The starting design was a 69-residue minibinder of three helices, set against the VOC domain of CFP32, a putative glyoxylase from Mycobacterium tuberculosis.

Target sequence: TPNWVDLQTTDQSAAKKFYTSLFGWGYDDNPVPGGGGVYSMATLNGEAVAAIAPMPPGAPEGMPPIWNTYIAVDDVDAVVDKVVPGGGQVMMPAFDIGDAGRMSFITDPTGAAVGLWQA

Starting binder sequence: QNEGEIRALPFVLRNFVIYFYYLKRKGESKEEIRKKISEELKKLLDGTDDPDTKKIFRKVFDILMELLQ

Here is the predicted structure of the unmutated complex.
Amino acid sequence: TPNWVDLQTTDQSAAKKFYTSLFGWGYDDNPVPGGGGVYSMATLNGEAVAAIAPMPPGAPEGMPPIWNTYIAVDDVDAVVDKVVPGGGQVMMPAFDIGDAGRMSFITDPTGAAVGLWQA
Amino acid sequence: QNEGEIRALPFVLRNFVIYFYYLKRKGESKEEIRKKISEELKKLLDGTDDPDTKKIFRKVFDILMELLQ
């Protein structure tokens, strides 16, 4: 199921204003680990629904603003084992994020990137 | 638990990984990729005081360097 989305953008203030006007989002700001600004958690009806952030450090030159998608899975290792046989690419094998979970990054056969997250 | 902290770290790691693949697709040499990814790691480490976050950044770097070979 869809787990999370976050936006990386060249104009965080403009993006936050835009999505507030569309959806009524509020924001709760957090530092980006490793520097590079503020990760603004979007809230609606008391729930975190997305995040808006500046282009992260190391972003390729000319990369456009984009929504990143993370899909929740029960067993990230099992899903990752299916990626290459299914015609995708494993960009990053499954690894632990401390006690918070386990994740991977993949692309589908068309080149679309998606994050995988296991709590 | 602060959900913002949970979500922000994968965001940063994703971009670090994407940068690695961008350099490979551009056709940069292995030596130049190692140099640029090492420079990026240094920026990430300098941008946090949390030792657990530093360990995760270093872990991802080690994985990327293995993938480079």

Helix 1 of the binder lay across the target's strands and supplied most of the contacts. Near its start, R7 rested against the target's W4, Y39 and M41. Midway along, R14 hydrogen-bonded to the target's N68, and farther on, V17, I18 and Y21 gathered around the target's M91. Helix 2 made backbone hydrogen bonds from G47 to the target's G34 and G35, while helix 3 covered the target's M92, P93, F95 and I97.

All structures and outcomes here were computed, not measured, with each effect coming from a comparison of predicted interfaces. Each variant was judged against the baseline, the best design up to that point.

## Variant 1: Y22H and K43E

Together, Y22H and K43E had a neutral predicted effect. Histidine leaned on the target's P60 as tyrosine had, and position 43 in helix 2 only grazed the target's G34 with either charge. Neither edit was kept.

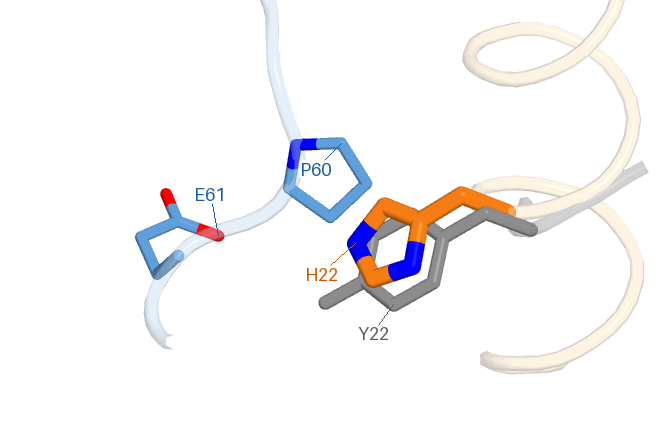
Y22H near the target's P60 and E61, with the old side chain in gray, the new one in orange and target residues in blue. Dashes in these pictures mark polar contacts in a single prediction; a bond that most other predictions lack is treated as absent in the text.

## Variant 2: R14K

R14K was predicted to leave binding about the same. Lysine, also long and positively charged, preserved the hydrogen bond to the target's N68 and the packing against its N68 and F105. The baseline retained arginine.

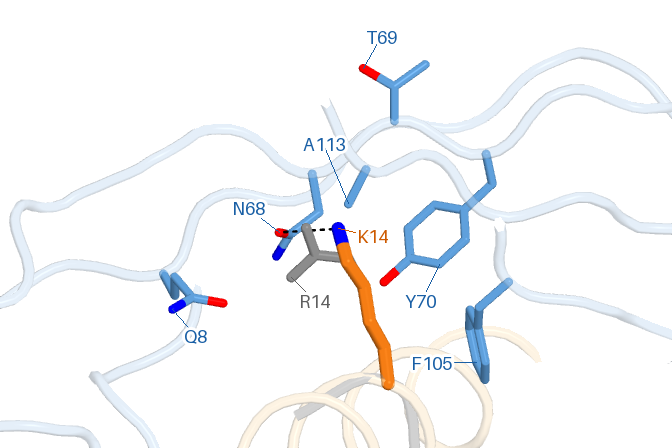
R14K among the target's Q8, N68, Y70 and F105.

## Variant 3: K43R

In silico, K43R performed on a par with the baseline. Arginine reached farther than lysine, hydrogen-bonding to the backbone of the target's G34 and touching its P57, while the binder's Y19 lost contact with the target's G58. The new loop contacts brought no net gain, and the edit was dropped.

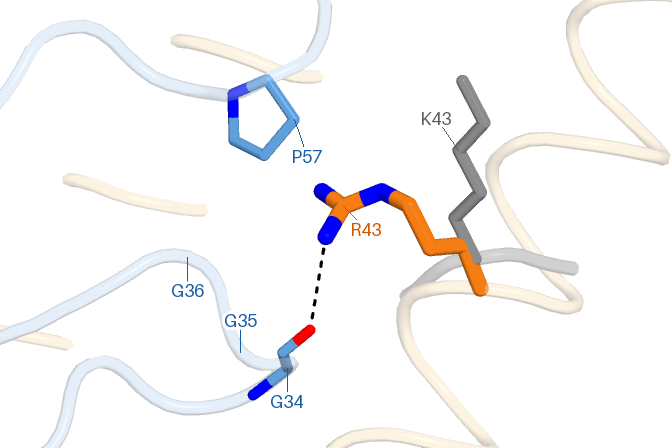
K43R beside the target's G34, G35 and P57.

## Variant 4: Y21F and E40D

Y21F with E40D was predicted to impair binding. Phenylalanine still lay against the target's M91 but had no hydroxyl to hydrogen-bond to that residue's backbone. In helix 2, the shorter aspartate gave up a faint touch on the target's P57 and G58. The missing hydrogen bond seemed the likelier cause, though the edits were not tested separately. Both were discarded.

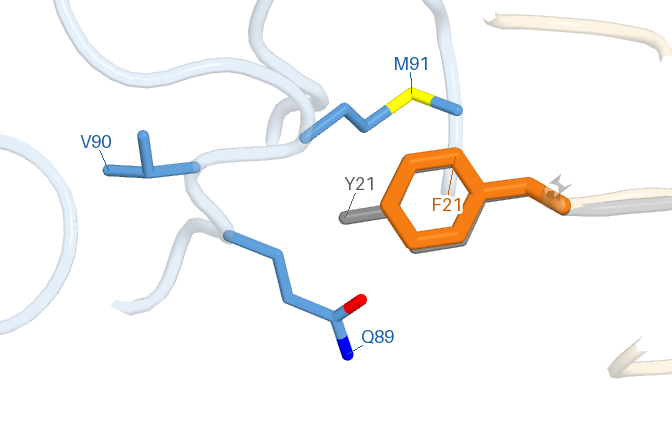
Y21F next to the target's Q89, V90 and M91.

## Variant 5: I56V

The predicted effect of I56V was negligible. Valine, one carbon smaller, still reached the target's I97 from helix 3. Elsewhere, the binder's I63 picked up the target's F95 and the binder's Y19 let go of the target's G58. Either branched side chain appeared adequate, and isoleucine stayed.

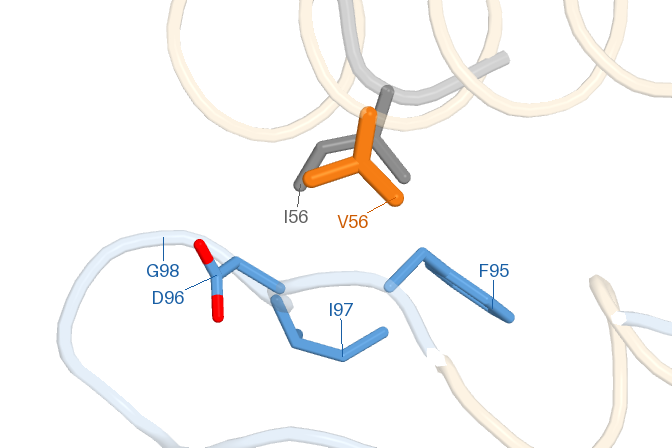
I56V facing the target's F95, I97 and G98.

## Variant 6: R7E and Y22K

The combination of R7E and Y22K was predicted to destabilize the complex severely. The binder could no longer be placed reliably, so there were no new contacts to interpret. Originally, R7 had hydrogen-bonded to the target's N3 and lain across its W4, Y39 and M41, and Y22 had covered the target's P60. Aromatic rings tend to favor a neighboring cation over a carboxylate, which made R7E a plausible culprit, but losing the ring at 22 may also have mattered. The baseline was unchanged.

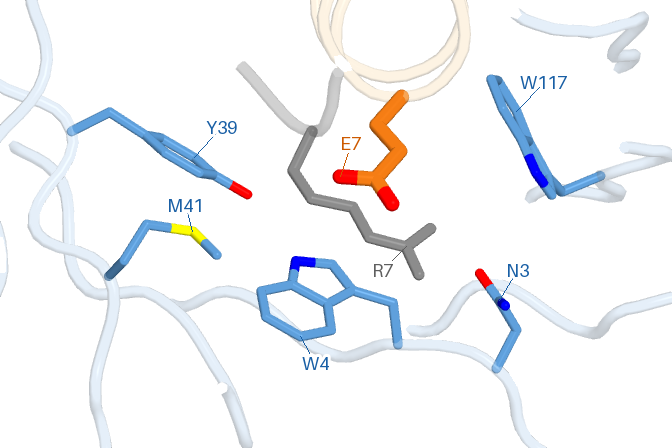
R7E, with the variant laid onto the earlier design's pose, near the target's N3, W4, Y39 and M41.

## Variant 7: V17Y and Y21L

A variant carrying V17Y and Y21L underperformed by a wide margin in silico. V17 had fitted among the target's M91, M92 and F105, whereas tyrosine kept only M91 and hydrogen-bonded to its backbone. L21 still touched that methionine but could not make the bond Y21 had made, and the binder's I63 lost the target's M92. Moving the hydrogen bond by a helical turn evidently did not compensate, perhaps because the ring was too large for valine's niche. Neither edit survived.

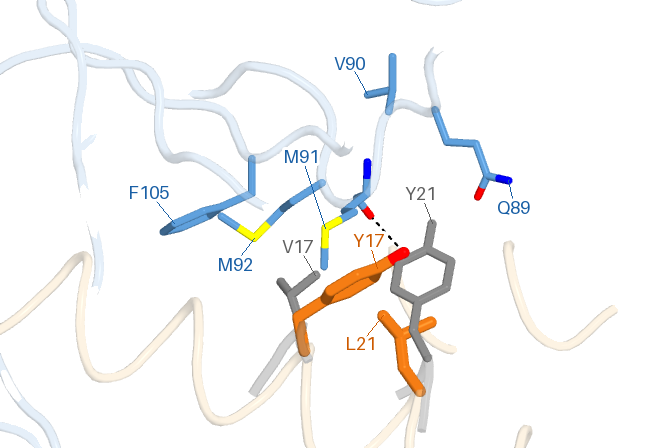
V17Y and Y21L around the target's M91, M92 and F105.

## Variant 8: V12I and V17A

For V12I plus V17A, the predicted effect was negative. Isoleucine shifted from the target's P33 to its V32, and alanine held on to the target's M92 but fell short of M91 and F105. New contacts from the binder's I63 and L64 to the target's F95 and M92 did not make up the difference. An underfilled space at 17 was a reasonable explanation, although V12I could have contributed. The pair was set aside.

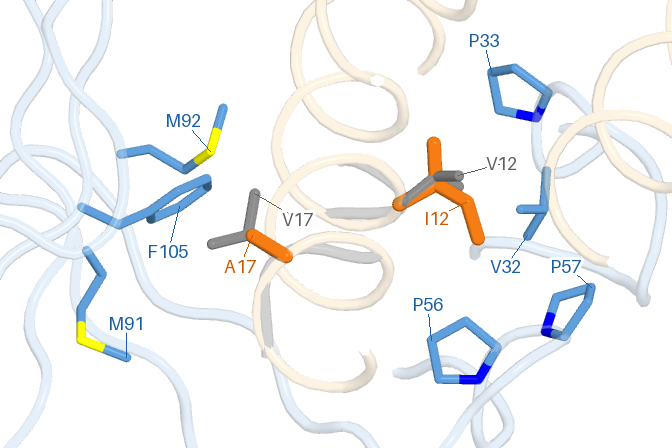
V12I and V17A with the target's V32, P33, M91, M92 and F105.

## Variant 9: L13Y

L13Y was predicted to impair binding greatly. Leucine in helix 1 had rested on the target's F95, and tyrosine extended to I97 and M103 as well. However, the backbone hydrogen bond between the binder's G47 and the target's G34 disappeared. The bulky, polar-tipped ring may have suited this greasy patch poorly and nudged the binder out of position. Leucine remained.

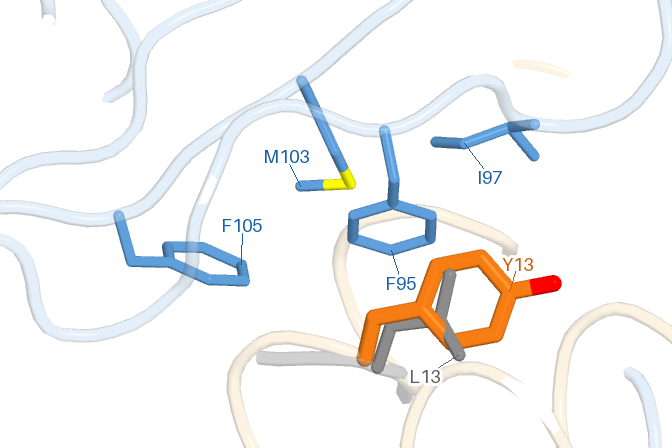
L13Y against the target's F95, I97, M103 and F105.

## Variant 10: I18M

I18M was predicted to stabilize the complex. Both side chains contacted the target's M91, so the local contacts did not explain the gain. Farther away, the binder's V12 and I63 gained the target's V32 and F95, respectively, while the binder's Y19 slipped off the target's G58. Flexible, unbranched methionine may have let the helix settle more comfortably. This variant became the baseline.

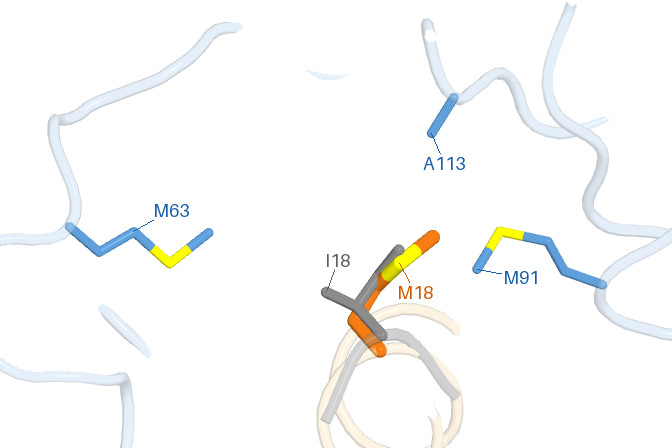
I18M near the target's M63, M91 and A113.

## Variant 11: N2E and R14E

Adding N2E and R14E gave a design that underperformed the new baseline in silico. The binder's position 2 lost its hydrogen bond to the target's N30. E14 stayed against the target's N68 and F105 and traded the N68 hydrogen bond for one to Y70, but it brought a negative charge close to the target's D6. Repulsion was a likely contributor, though its share could not be separated from that of N2E. Both edits were rejected.

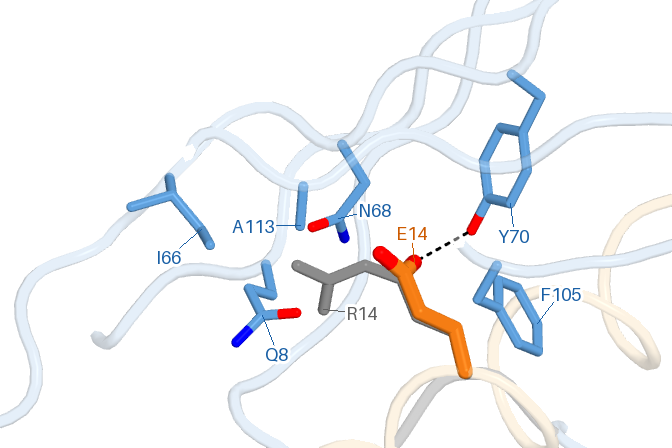
R14E among the target's Q8, N68, Y70 and F105.

## Variant 12: E5Q

With E5Q, predicted binding hardly moved. This position early in helix 1 only brushed the target's N30, charged or not, and a new contact between the binder's E3 and the target's A48 made no evident difference. The edit was not carried forward.

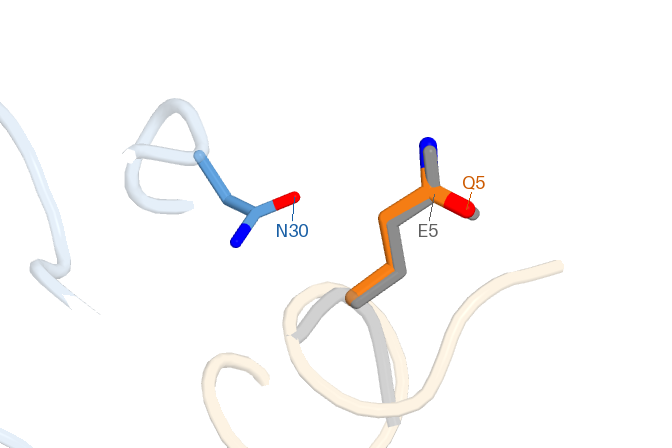
E5Q beside the target's N30.

## Variant 13: R14G

R14G roughly matched the baseline in silico. Glycine gave up the hydrogen bond to the target's N68 and kept only a marginal contact with its F105. Since lysine and glycine were both tolerated, arginine's contacts appeared dispensable, and any harm from glutamate probably came from the added negative charge. R14 stayed in place.

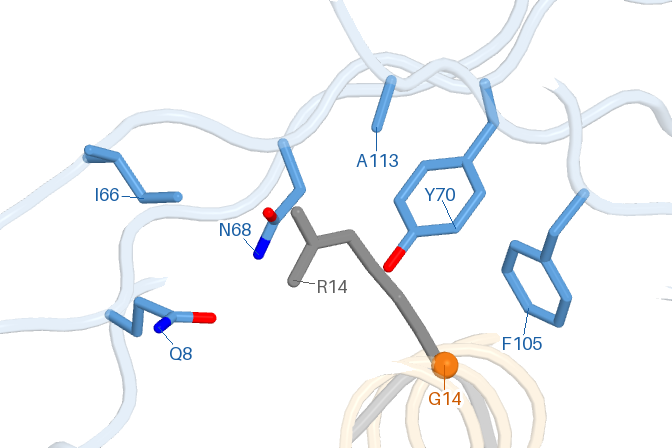
R14G with the target's Q8, N68, Y70 and F105.

## Variant 14: Y19W and L67D

Y19W and L67D together were predicted to destabilize the complex. Tryptophan skimmed the target's G58 just as tyrosine had. Near the end of helix 3, L67 had lightly touched the target's M91, M92 and P93, but aspartate made no lasting contact. The binder's I63 also lost the target's F95, although V17 and M18 gained the target's M91 and A113. A charge beside that nonpolar patch may have been the problem, but Y19W could not be ruled out. Neither was adopted.

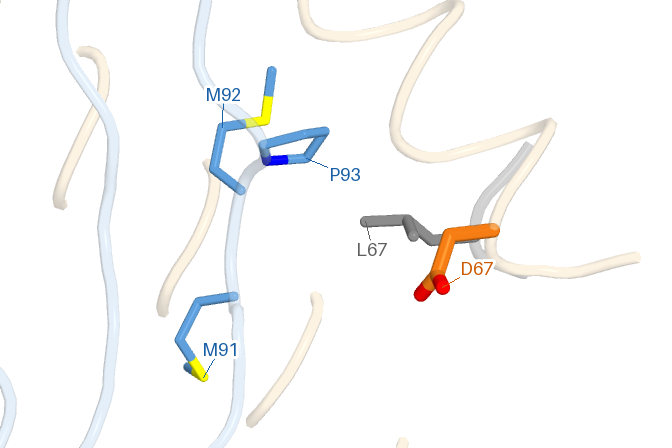
L67D near the target's M91, M92 and P93.

## Variant 15: Y19I and V60L

The predicted effect of pairing Y19I with V60L was negative. I19 engaged the target's P56, A59, P60 and M63, and L60 kept valine's partners, the target's M92 and F95. The binder also gained packing on the target's I97 and a hydrogen bond to the backbone of its E61. However, the binder's R7 and G47 lost backbone hydrogen bonds to the target's Y39 and G34, and V12 left the target's V32. This suggested a shifted binder, gaining in one region at another's expense. The baseline stood.

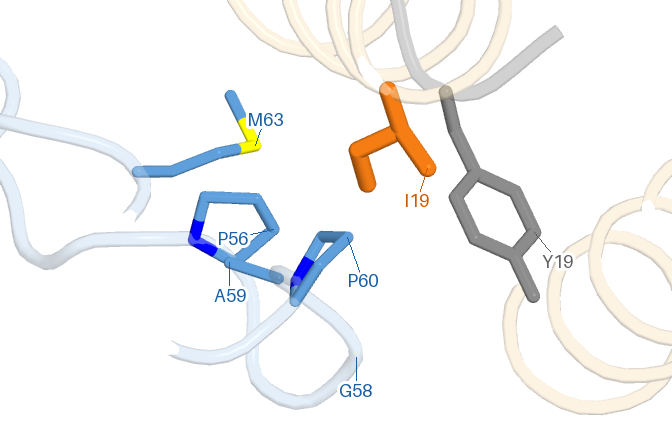
Y19I alongside the target's P56, G58, A59, P60 and M63.

## Variant 16: R7Q and I63V

R7Q combined with I63V was predicted to impair binding. Glutamine still lay on the target's W4, Y39 and M41, but the positive charge and the backbone hydrogen bond to Y39 were gone. V63 kept the target's M92 and P93 and lost F95. The start of the binder also rearranged, leaving the target's N30 and gaining contacts with its P33 and Y70. The result fitted a preference for arginine at 7 without isolating it, and both edits were dropped.

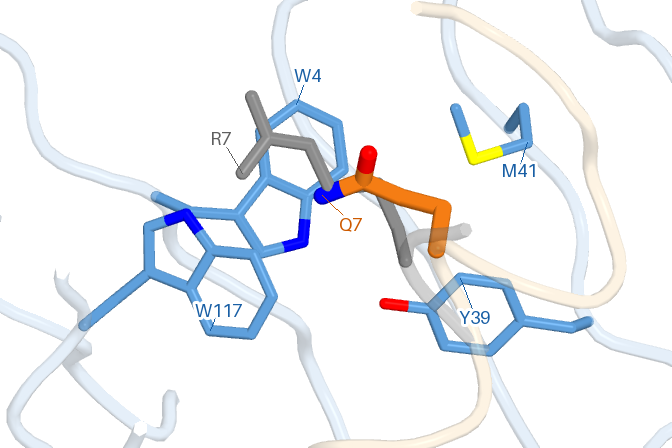
R7Q against the target's W4, Y39, M41 and W117.

## Variant 17: A8L

A8L underperformed in silico. Alanine had sat against the target's P33 and Y39, and leucine added V32. The binder's Y19 regained the target's G58, but V12 lost the target's V32, and N2 and G47 lost their hydrogen bonds to the target's N30 and G34. The larger side chain probably wedged this loop away from the binder. Alanine was retained.

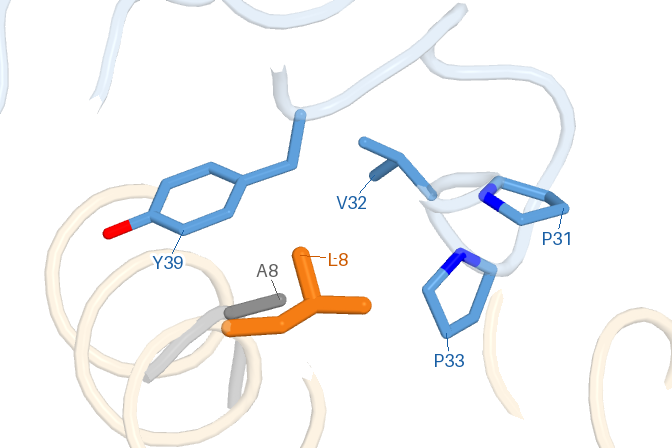
A8L beside the target's P31, V32, P33 and Y39.

## Variant 18: R14K

Tried again, now alongside M18, R14K had no appreciable predicted effect. Lysine again reproduced arginine's contacts with the target's N68 and F105. The binder's V12 and I63 lost the target's V32 and F95 at no apparent cost, so those contacts were unlikely to explain the benefit of I18M. The baseline did not change.

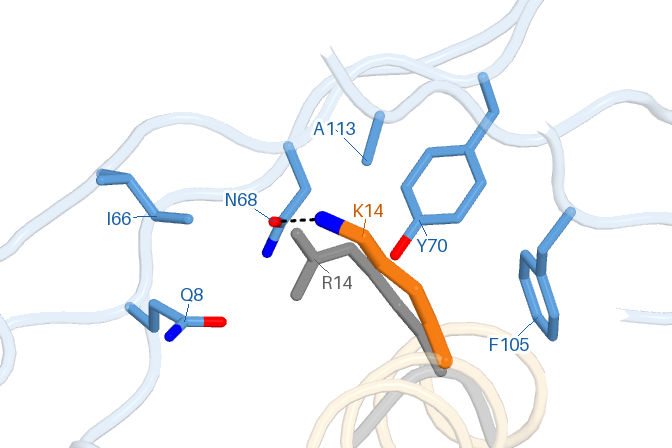
R14K near the target's Q8, I66, N68, Y70 and F105.

## Variant 19: P10I and L67M

P10I together with L67M was predicted to improve binding. Isoleucine kept proline's contacts with the target's M103 and W117 and added Y70, while M67 settled onto the target's P93. The binder's I6 also gained the target's A100. These changes came despite the loss of hydrogen bonds to the target's N30 and Y39 and of the contact between the binder's F57 and the target's G34. Fuller hydrophobic packing was a plausible reason, as was restoring a backbone NH to helix 1 by removing proline, but neither edit could be credited alone. Both were kept.

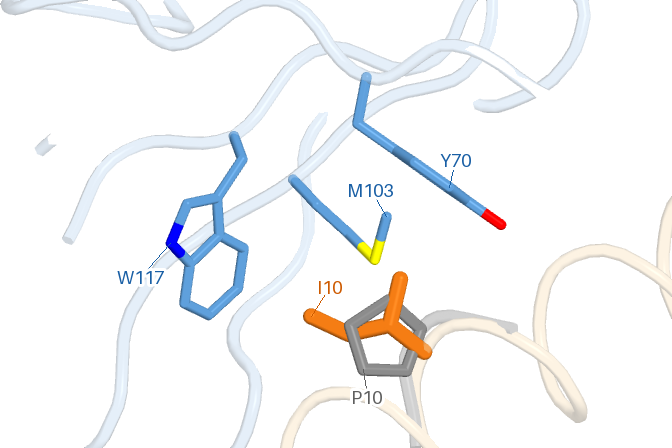
P10I among the target's Y70, M103 and W117.

## The final design

The best design overall carried P10I, I18M and L67M. It far outperformed the starting design in silico, and its interface was predicted with confidence.

Final binder sequence: QNEGEIRALIFVLRNFVMYFYYLKRKGESKEEIRKKISEELKKLLDGTDDPDTKKIFRKVFDILMEMLQ

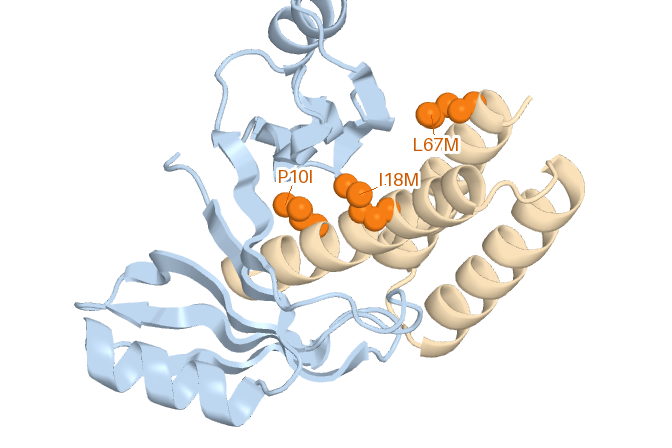
The whole final complex, with the target in pale blue, the binder in pale orange and the side chains that differ from the start as orange spheres.

## What this target wants

The predictions favored a largely hydrophobic helix fitted closely to the target's strands. That meant isoleucine at binder position 10 against the target's Y70, M103 and W117, leucine at 13 against F95, valine at 17 against M92 and F105, and methionine at 18 against M91. From helix 3, nonpolar side chains at 56, 60, 63 and 67 covered the target's M92, P93, F95 and I97. Apart from 13 and 18, the evidence for changes at these sites came mostly from paired edits.

The favored polar features were arginine at binder position 7 over the target's W4, Y39 and M41, and tyrosine at 21 bonded to the backbone of the target's M91, both also inferred from pairs. The backbone hydrogen bond from the binder's G47 to the target's G34 looked worth preserving, since each variant reported to lose it fared worse. Binder positions 5, 14 and 43 were more forgiving.

The predictions disfavored extra bulk at binder positions 8 and 13 and, less certainly, a much larger or smaller residue at 17. They also cautioned against acidic side chains at 7, at 14 near the target's D6, and at 67. Additional contacts tended not to help when the binder gave up its hold on the target's G34 loop to make them.